# Mutating a nanobody against a DUF2325 protein

The surface this nanobody covers is a short strand flanked by helices and loops, mixing hydrophobic side chains with arginine and lysine. It belongs to a DUF2325 domain-containing protein from a Polyangiaceae bacterium.

Target: MSKIVQRNNGSFLEAGMRIAVIGGHDRSEVALGAVARESGHELEFHPGHVGGRGANEIRRIVARADLVVVVTDVNSHGAVNVARGEARKHHHRVVYTKRFGTHQLERLLMAG

Starting nanobody: EVQLVESGGGLVQAGGSLRLSCVASGITDDDPSMAWYRQPPGNERDWVATILGDDLDYADSVKGRFTVSRDNAKNTLYLQMNSLEPEDTATYYCWDQEDIIWGQGTLVTVSS

Folding the sequences together gives this model.
């Protein structure tokens, strides 16, 4: 079981967090997941398609996440709105960014 | 390389107003996703407001009292804080969500 690890005042990440990434290129999922796991976190990726079951999938992923990253350049407007709405409902921390790759994730985890 | 410097904090009486500034240097994007966070004494950093393009979003606790604006010619993000309350006492940080960079913070103290 994960334990909450004390962090400095500049961090909003805790050990053992679930990170949701909504949008971005599918190819980034494996690399992002690996970076998260190396730091003791889990990452769930959704490509941002809202058709069919997509909107409900986004809602579920966001609802169980501790941190939500919404990638706006590679996403649908519907997915951004669904993720924002669901995160607001659960008072989750949300990062909005045009791009999100392993470098940005490493920075986010280091700031944590 | 982006650097952020907040200013405009100080001591103000309840009901008063302050305008915070966040001056950015090294901007690689003309319209980055930016946010304001605050850290009350002895507490965790809380989300205050986000600007994403023309889209503005506010925490419920500040909605109607705080206004975010941006002057792209000066690379400056503003937070206009009106009807200040003692509970608004905190160190205020701006955040470049694209580059995952925080400013050093500016202290706001609201006395009763």
């Amino acid at each position: 079981m994960s334990k909450i690890v004390q962090r400095n005042n500049g961090s909003f990440l805790e050990a053992g967090m679930r990170i949701a990434v909504i949008g971005g290129h599918d190819r980034s999922e494996v690399a992002l997941g690996a970076v998260a796991r190396e730091s003791g976190h889990e990452l769930e990726f959704h490509p941002g398609h809202v058709g069919g079951r997509g909107a409900n999938e986004i809602r579920r992923i966001v609802a169980r996440a501790d941190l939500v990253v919404v990638v706006t350049d590679v996403n649908s407007h519907g997915a951004v709105n669904v993720a924002r709405g669901e995160a607001r409902k659960h008072h989750h921390r949300v990062v909005y960014t045009k791009r999100f790759g392993t470098h940005q994730l490493e920075r986010l985890l280091m700031a944590g | 390389e982006v650097q952020l410097v907040e200013s405009g904090g100080g001591l103000v009486q309840a009901g008063g107003s302050l305008r915070l500034s966040c001056v950015a240097s090294g901007i690689t994007d003309d319209d980055p996703s930016m946010a304001w966070y605050r850290q009350p004494p002895g507490n965790e950093r809380d989300w205050v407001a986000t600007i994403l393009g023309d889209d503005l979003d506010y925490a419920d606790s500040v909605k109607g009292r705080f206004t975010v604006s941006r002057d792209n010619a000066k690379n400056t993000l503003y937070l206009q804080m009106n009807s200040l309350e003692p509970e608004d006492t905190a160190t205020y940080y701006c955040w470049d969500q694209e580059d995952i960079i925080w400013g050093q913070g500016t202290l706001v103290t609201v006395s009763s």

Nothing here is measured: the structures are predicted, and each effect on binding is a computed judgment of the modelled interface. Numbering runs sequentially along each chain, without an antibody scheme. Mutations are always in the binder, and the starting design is the first lead.

## Step 1: D31->P and D99->G

Our calculations indicate that D31->P with D99->G disfavors complex formation. The backbones of D31 (CDR1) and D99 (CDR3) hydrogen-bond to target K98 and R107, respectively, and the mutant has no reliable pose. Proline's rigidity or glycine's flexibility may unsettle these loops.

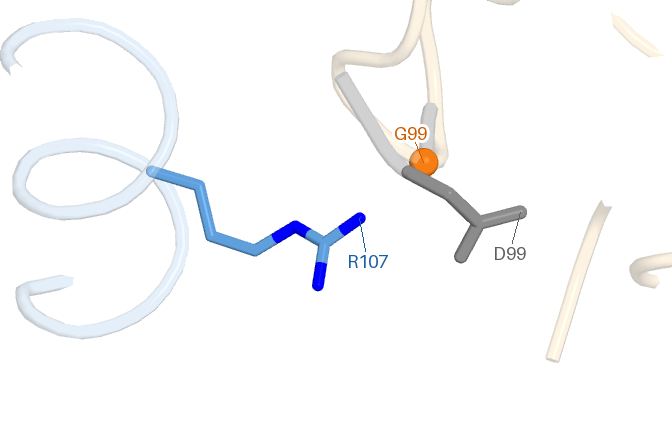
D99->G beside target R107, with the old side chain gray, the new one orange and target residues blue. Each close-up shows one of several predicted models, with close polar atoms joined by dashes; some don't hold up in repeat predictions, and the text doesn't count them.

## Step 2: D29->E and D55->E

D29->E and D55->E versus the current lead: predicted to be equivalent. In CDR1, E29 keeps the salt bridge to target K98 and also reaches R99, while E55 in CDR2 still pairs with target R84. Longer acids seem tolerated without benefit, so the lead stays.

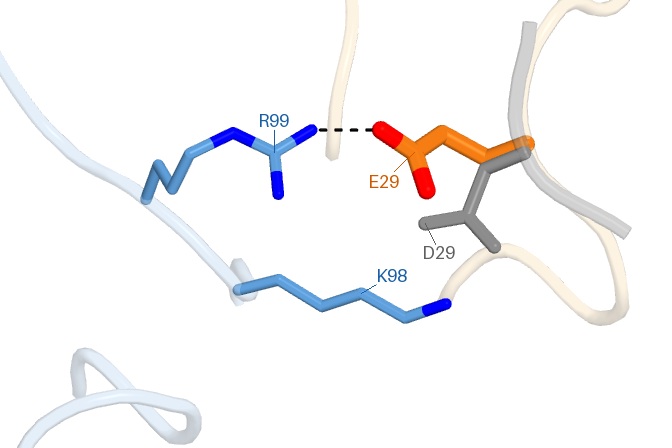
D29->E with target K98 and R99.

## Step 3: D29->G and D57->G

If D29->G and D57->G were made, binding would probably be compromised. D29 and CDR2's D57 form salt bridges with target K98 and R88, which glycine cannot do. Lost charge or looser loops could explain why the mutant is not placed with confidence.

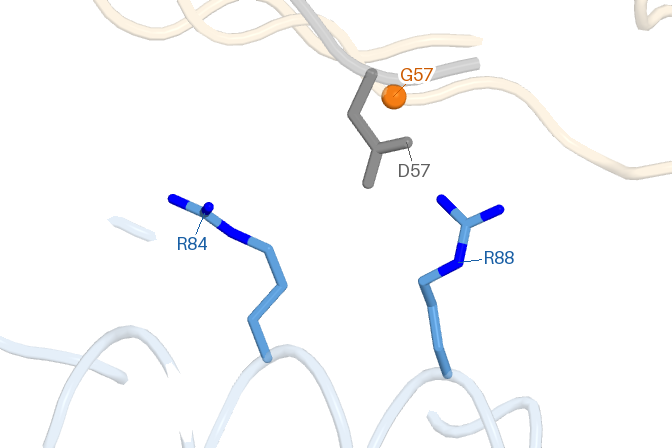
D57->G with target R84 and R88.

## Step 4: D31->N and I100->L

The D31->N, I100->L form is predicted to grip the target more tightly. N31 only grazes target K98, losing the backbone hydrogen bond. In CDR3, L100 keeps isoleucine's contacts with target R107 and L108 and adds Q104. Leucine may fit this helix better, though neither mutation is tested alone. Both enter the current lead.

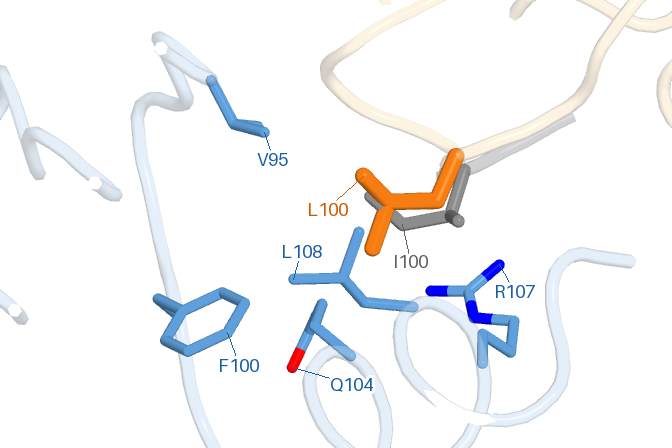
I100->L with target Q104, R107 and L108.

## Step 5: E98->H and I101->R

The E98->H, I101->R mutant should bind far less avidly than the current lead, by prediction, and has no dependable pose. CDR3's E98 hydrogen-bonds to target T97 and the K98 backbone, whereas I101 makes no consistent contact. Removing an acid and adding arginine plausibly suits this basic surface poorly.

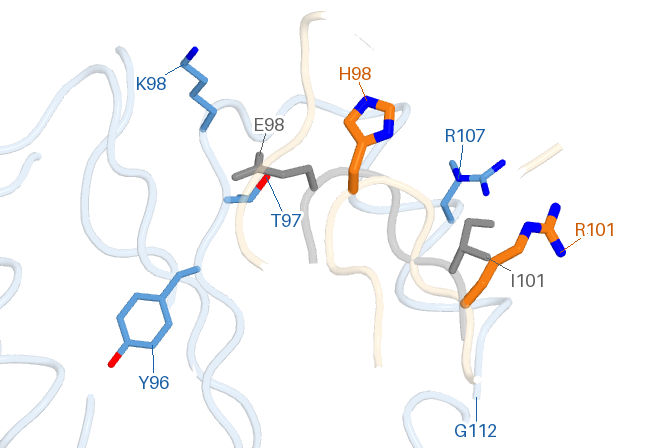
E98->H and I101->R with target T97, K98 and R107.

## Step 6: S33->A and D99->N

S33->A and D99->N versus the current lead: a large predicted advantage to the lead. CDR1's S33 hydrogen-bonds to the backbone of target Y96, and D99's backbone bonds to target R107. The mutant's placement is uncertain, perhaps because this design depends on the serine hydroxyl.

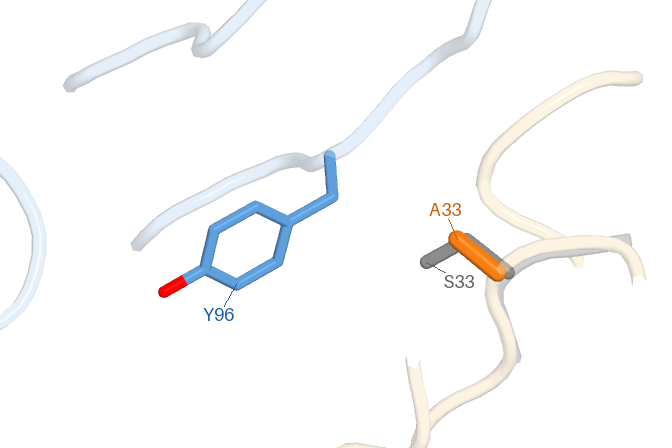
S33->A with target Y96.

## Step 7: D55->N and Q97->H

Calculations indicate that D55->N with Q97->H favors complex formation. In CDR3, Q97 simply rests against target V95, whereas H97 contacts V95 and Y96 and hydrogen-bonds to the backbone of V94 and Y96. N55 touches target R84 without a salt bridge, which binder D57 now supplies.

Binder S33 loses its bond to Y96, and binder Y58 and D60 lose theirs to target R88. Closer engagement of the strand may outweigh these losses, and both mutations carry forward.

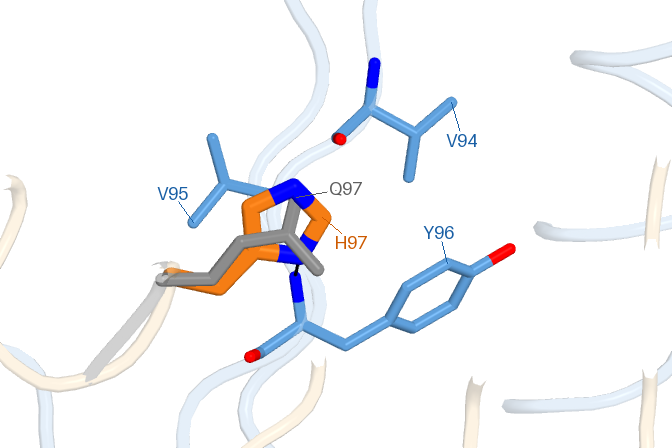
Q97->H with target V94, V95 and Y96.

## Step 8: L52->A and D57->E

L52->A and D57->E against the current lead: much weaker in the prediction. In CDR2, A52 still meets target Y96, but offers less hydrophobic surface. E57 keeps the R84 salt bridge and hydrogen-bonds to Y96, yet gives up R88. Binder H97 also loses its bond to target V94, so the cost may be spread across the site.

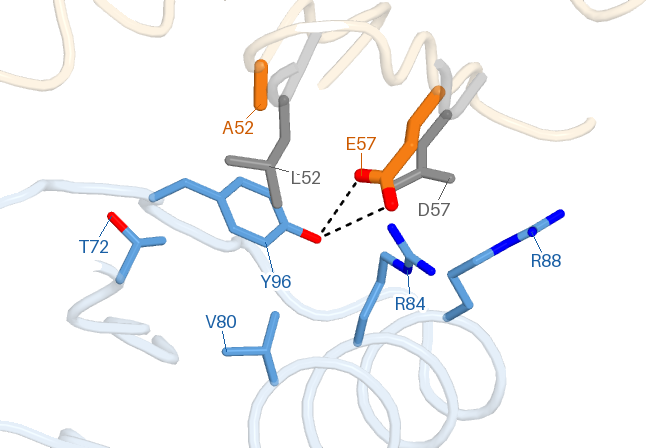
L52->A and D57->E with target R84, R88 and Y96.

## Step 9: H97->Y and E98->S

With H97->Y and E98->S, binding would probably be severely compromised, and no credible pose emerges. Tyrosine may be too bulky for histidine's place along the strand. Serine is short and uncharged, so it cannot reproduce the salt bridge that E98 makes with target R99 in the current lead.

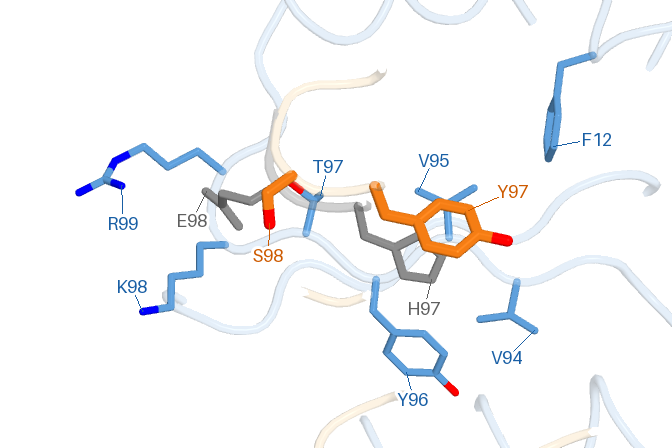
H97->Y and E98->S with target V94 through R99.

## Step 10: N55->R and E98->D

The N55->R, E98->D form is expected to hold the target far less tightly, and its position is unresolved. Arginine would put a positive charge where N55 meets target R84. Aspartate keeps E98's charge but may fall short of target T97, K98 and R99.

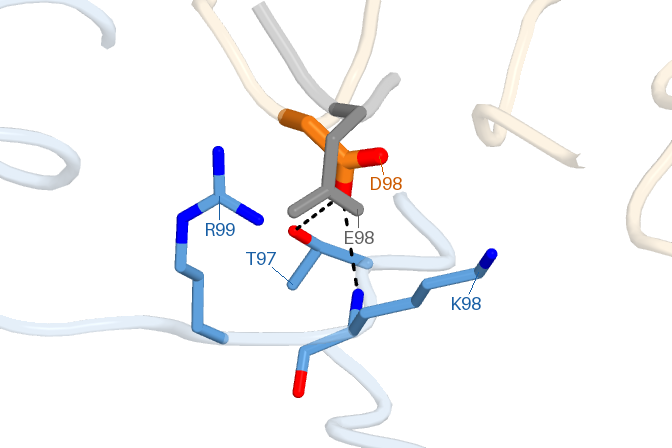
E98->D with target T97, K98 and R99.

## Step 11: N55->D and L100->I

The N55->D, L100->I mutant is predicted to bind much less avidly than the current lead. The lead's contacts with target R84 and the Q104–L108 helix give way to an uncertain pose. Both mutations restore starting residues, so their suitability apparently depends on the rest of the binder.

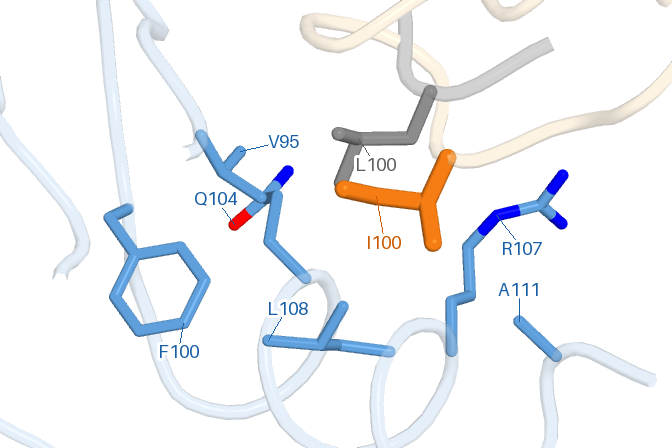
L100->I with target Q104, R107 and L108.

## Step 12: L52->T and L100->Y

L52->T and L100->Y versus the current lead: the computed advantage lies heavily with the lead, and the mutant finds no convincing pose. Threonine is smaller and more polar than the leucine against target Y96, while tyrosine may crowd target Q104, R107 and L108.

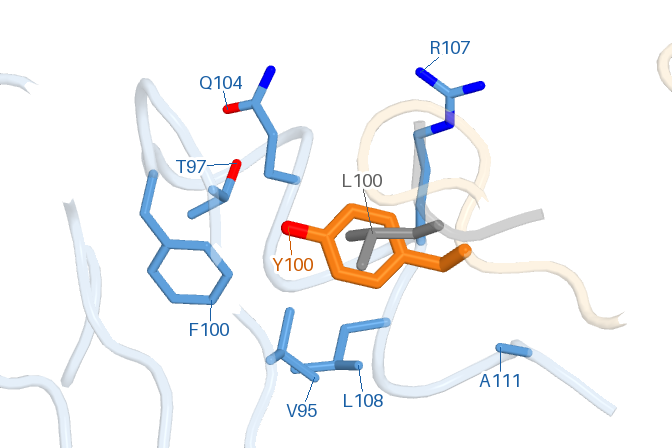
L100->Y with target Q104, R107 and L108.

## Step 13: S33->A and D99->N

Calculations indicate that S33->A with D99->N favors complex formation on the current lead. A33 only brushes target Y96, and N99 keeps the backbone bond to target R107. Binder Y58 and D60 regain their bonds to target R88, and W47 settles against it, while binder W95 leaves target F12 and V95.

This pair fared far worse in step 6, before D55->N and Q97->H. With H97 bonding to the Y96 backbone, the serine hydroxyl may have become dispensable. Both mutations carry forward.

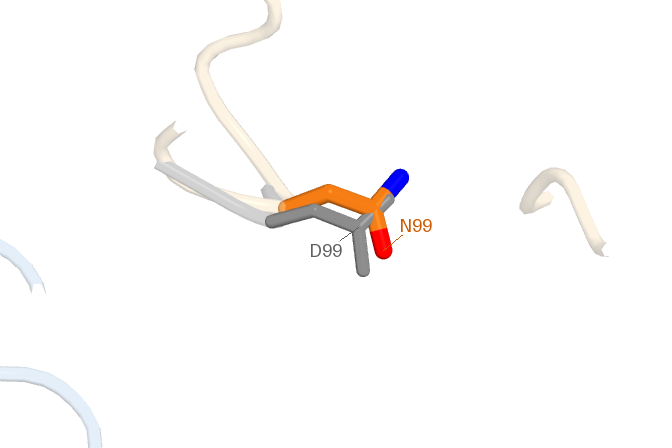
D99->N, with no target residue close enough to draw.

## Step 14: A59->Y and H97->L

A59->Y and H97->L relative to the current lead: predicted to be far weaker, without a trustworthy pose. CDR2's A59 sits at the edge of target R88, where tyrosine may not fit. Leucine could cover target V95, but its side chain cannot hydrogen-bond to the strand.

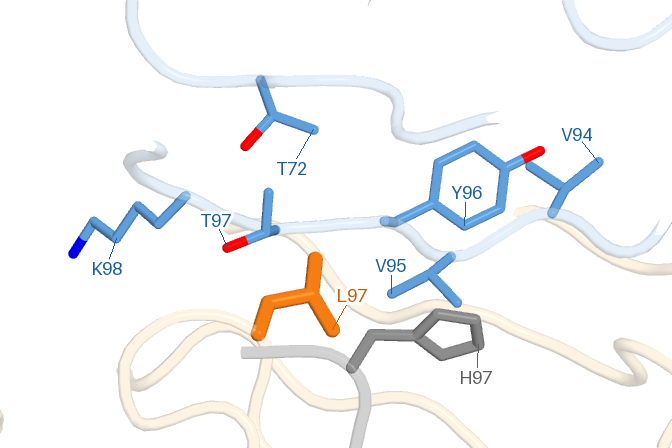
H97->L with target V94, V95 and Y96.

## Step 15: L52->F and N55->G

If L52->F and N55->G were made, binding would probably suffer greatly. F52 reaches target T72 and V80 as well as Y96, while G55 loses asparagine's faint contact with target R84. The contacts do not explain so large a drop.

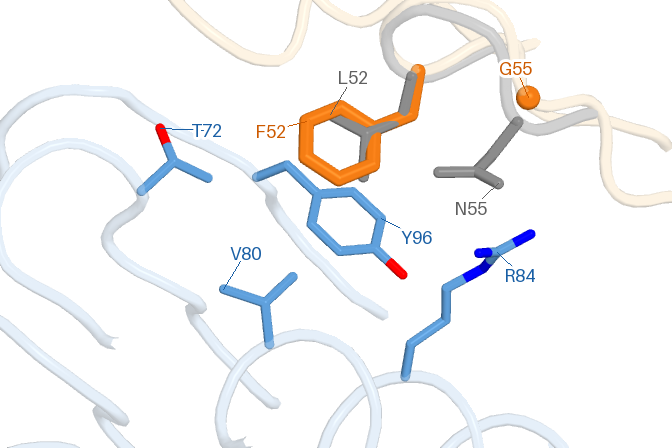
L52->F and N55->G with target T72, V80, R84 and Y96.

## Step 16: D30->E and H97->N

The D30->E, H97->N form is modelled as gripping far less tightly, with no settled pose. CDR1's D30 only skims target K98. Asparagine can hydrogen-bond but lacks the ring that H97 lays against target V95 and Y96, which may be the greater loss.

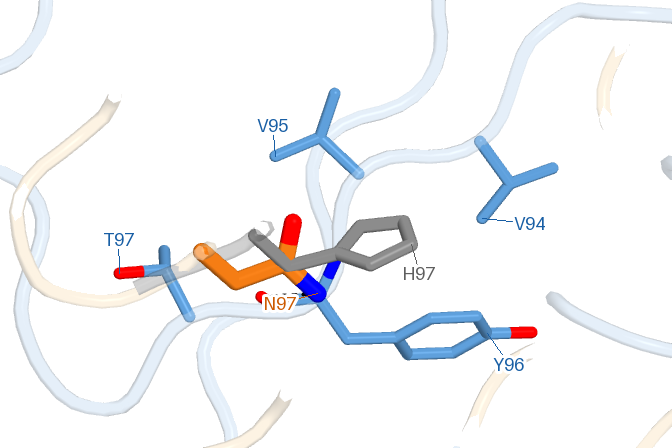
H97->N with target V94, V95 and Y96.

## Step 17: A59->E and L100->T

The A59->E, L100->T mutant is expected to bind far less avidly than the current lead, and cannot be placed reliably. Glutamate adds an acid near target R88, but threonine probably covers target Q104, R107 and L108 less well than leucine. Either change could be responsible.

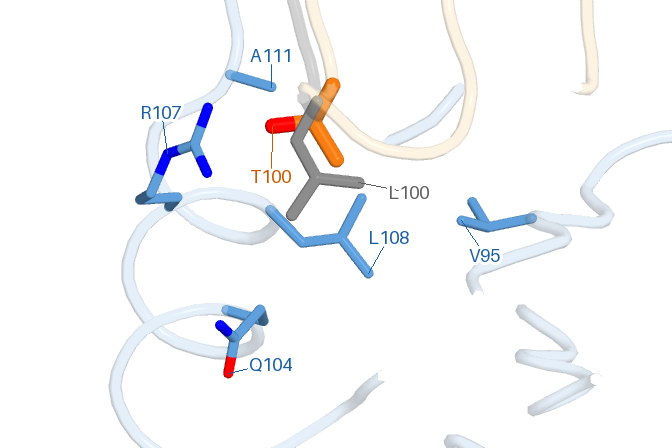
L100->T with target Q104, R107 and L108.

## The final design

The best design comes from step 13 and carries D31->N, S33->A, D55->N, Q97->H, D99->N and I100->L. Its interface is confidently modelled, and its predicted binding is far better than that of the starting nanobody.

Final nanobody: EVQLVESGGGLVQAGGSLRLSCVASGITDDNPAMAWYRQPPGNERDWVATILGDNLDYADSVKGRFTVSRDNAKNTLYLQMNSLEPEDTATYYCWDHENLIWGQGTLVTVSS

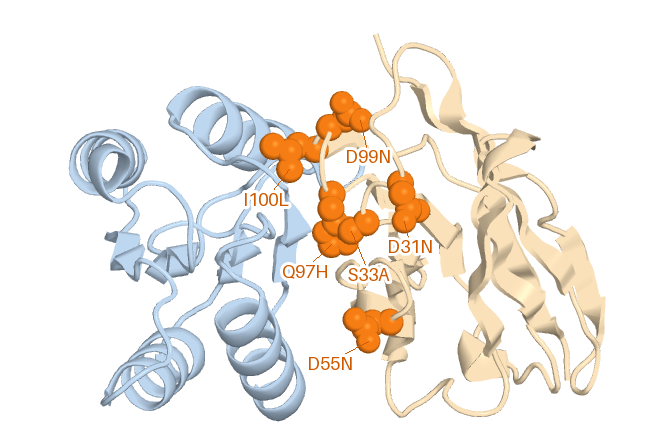
The final complex, with the target pale blue, the binder pale orange and side chains that differ from the start as orange spheres.

## What this target wants

The predictions favor a CDR3 that engages the target's strand and neighboring helix. Binder position 97 suits histidine, which offers both a ring and hydrogen bonding at target V95 and Y96. Position 98 suits glutamate, which reaches target T97, K98 and R99. Position 99 bonds to target R107 through its backbone, and position 100 suits leucine against the helix.

Around this core, binder T50 and L52 cover target Y96, while W47, Y58 and D60 hold target R88. Binder W95 lies against target L108 and A111, and W102 against A111 and G112.

The predictions argue against replacing H97, E98 or L100, resizing L52, adding arginine near this basic surface, or swapping loop aspartates for glycine. Not every acid is needed, since neutral residues at 31, 55 and 99 all carry forward. Because mutations come in pairs, these preferences are inferences, and the same pair can fare differently once the rest of the binder changes.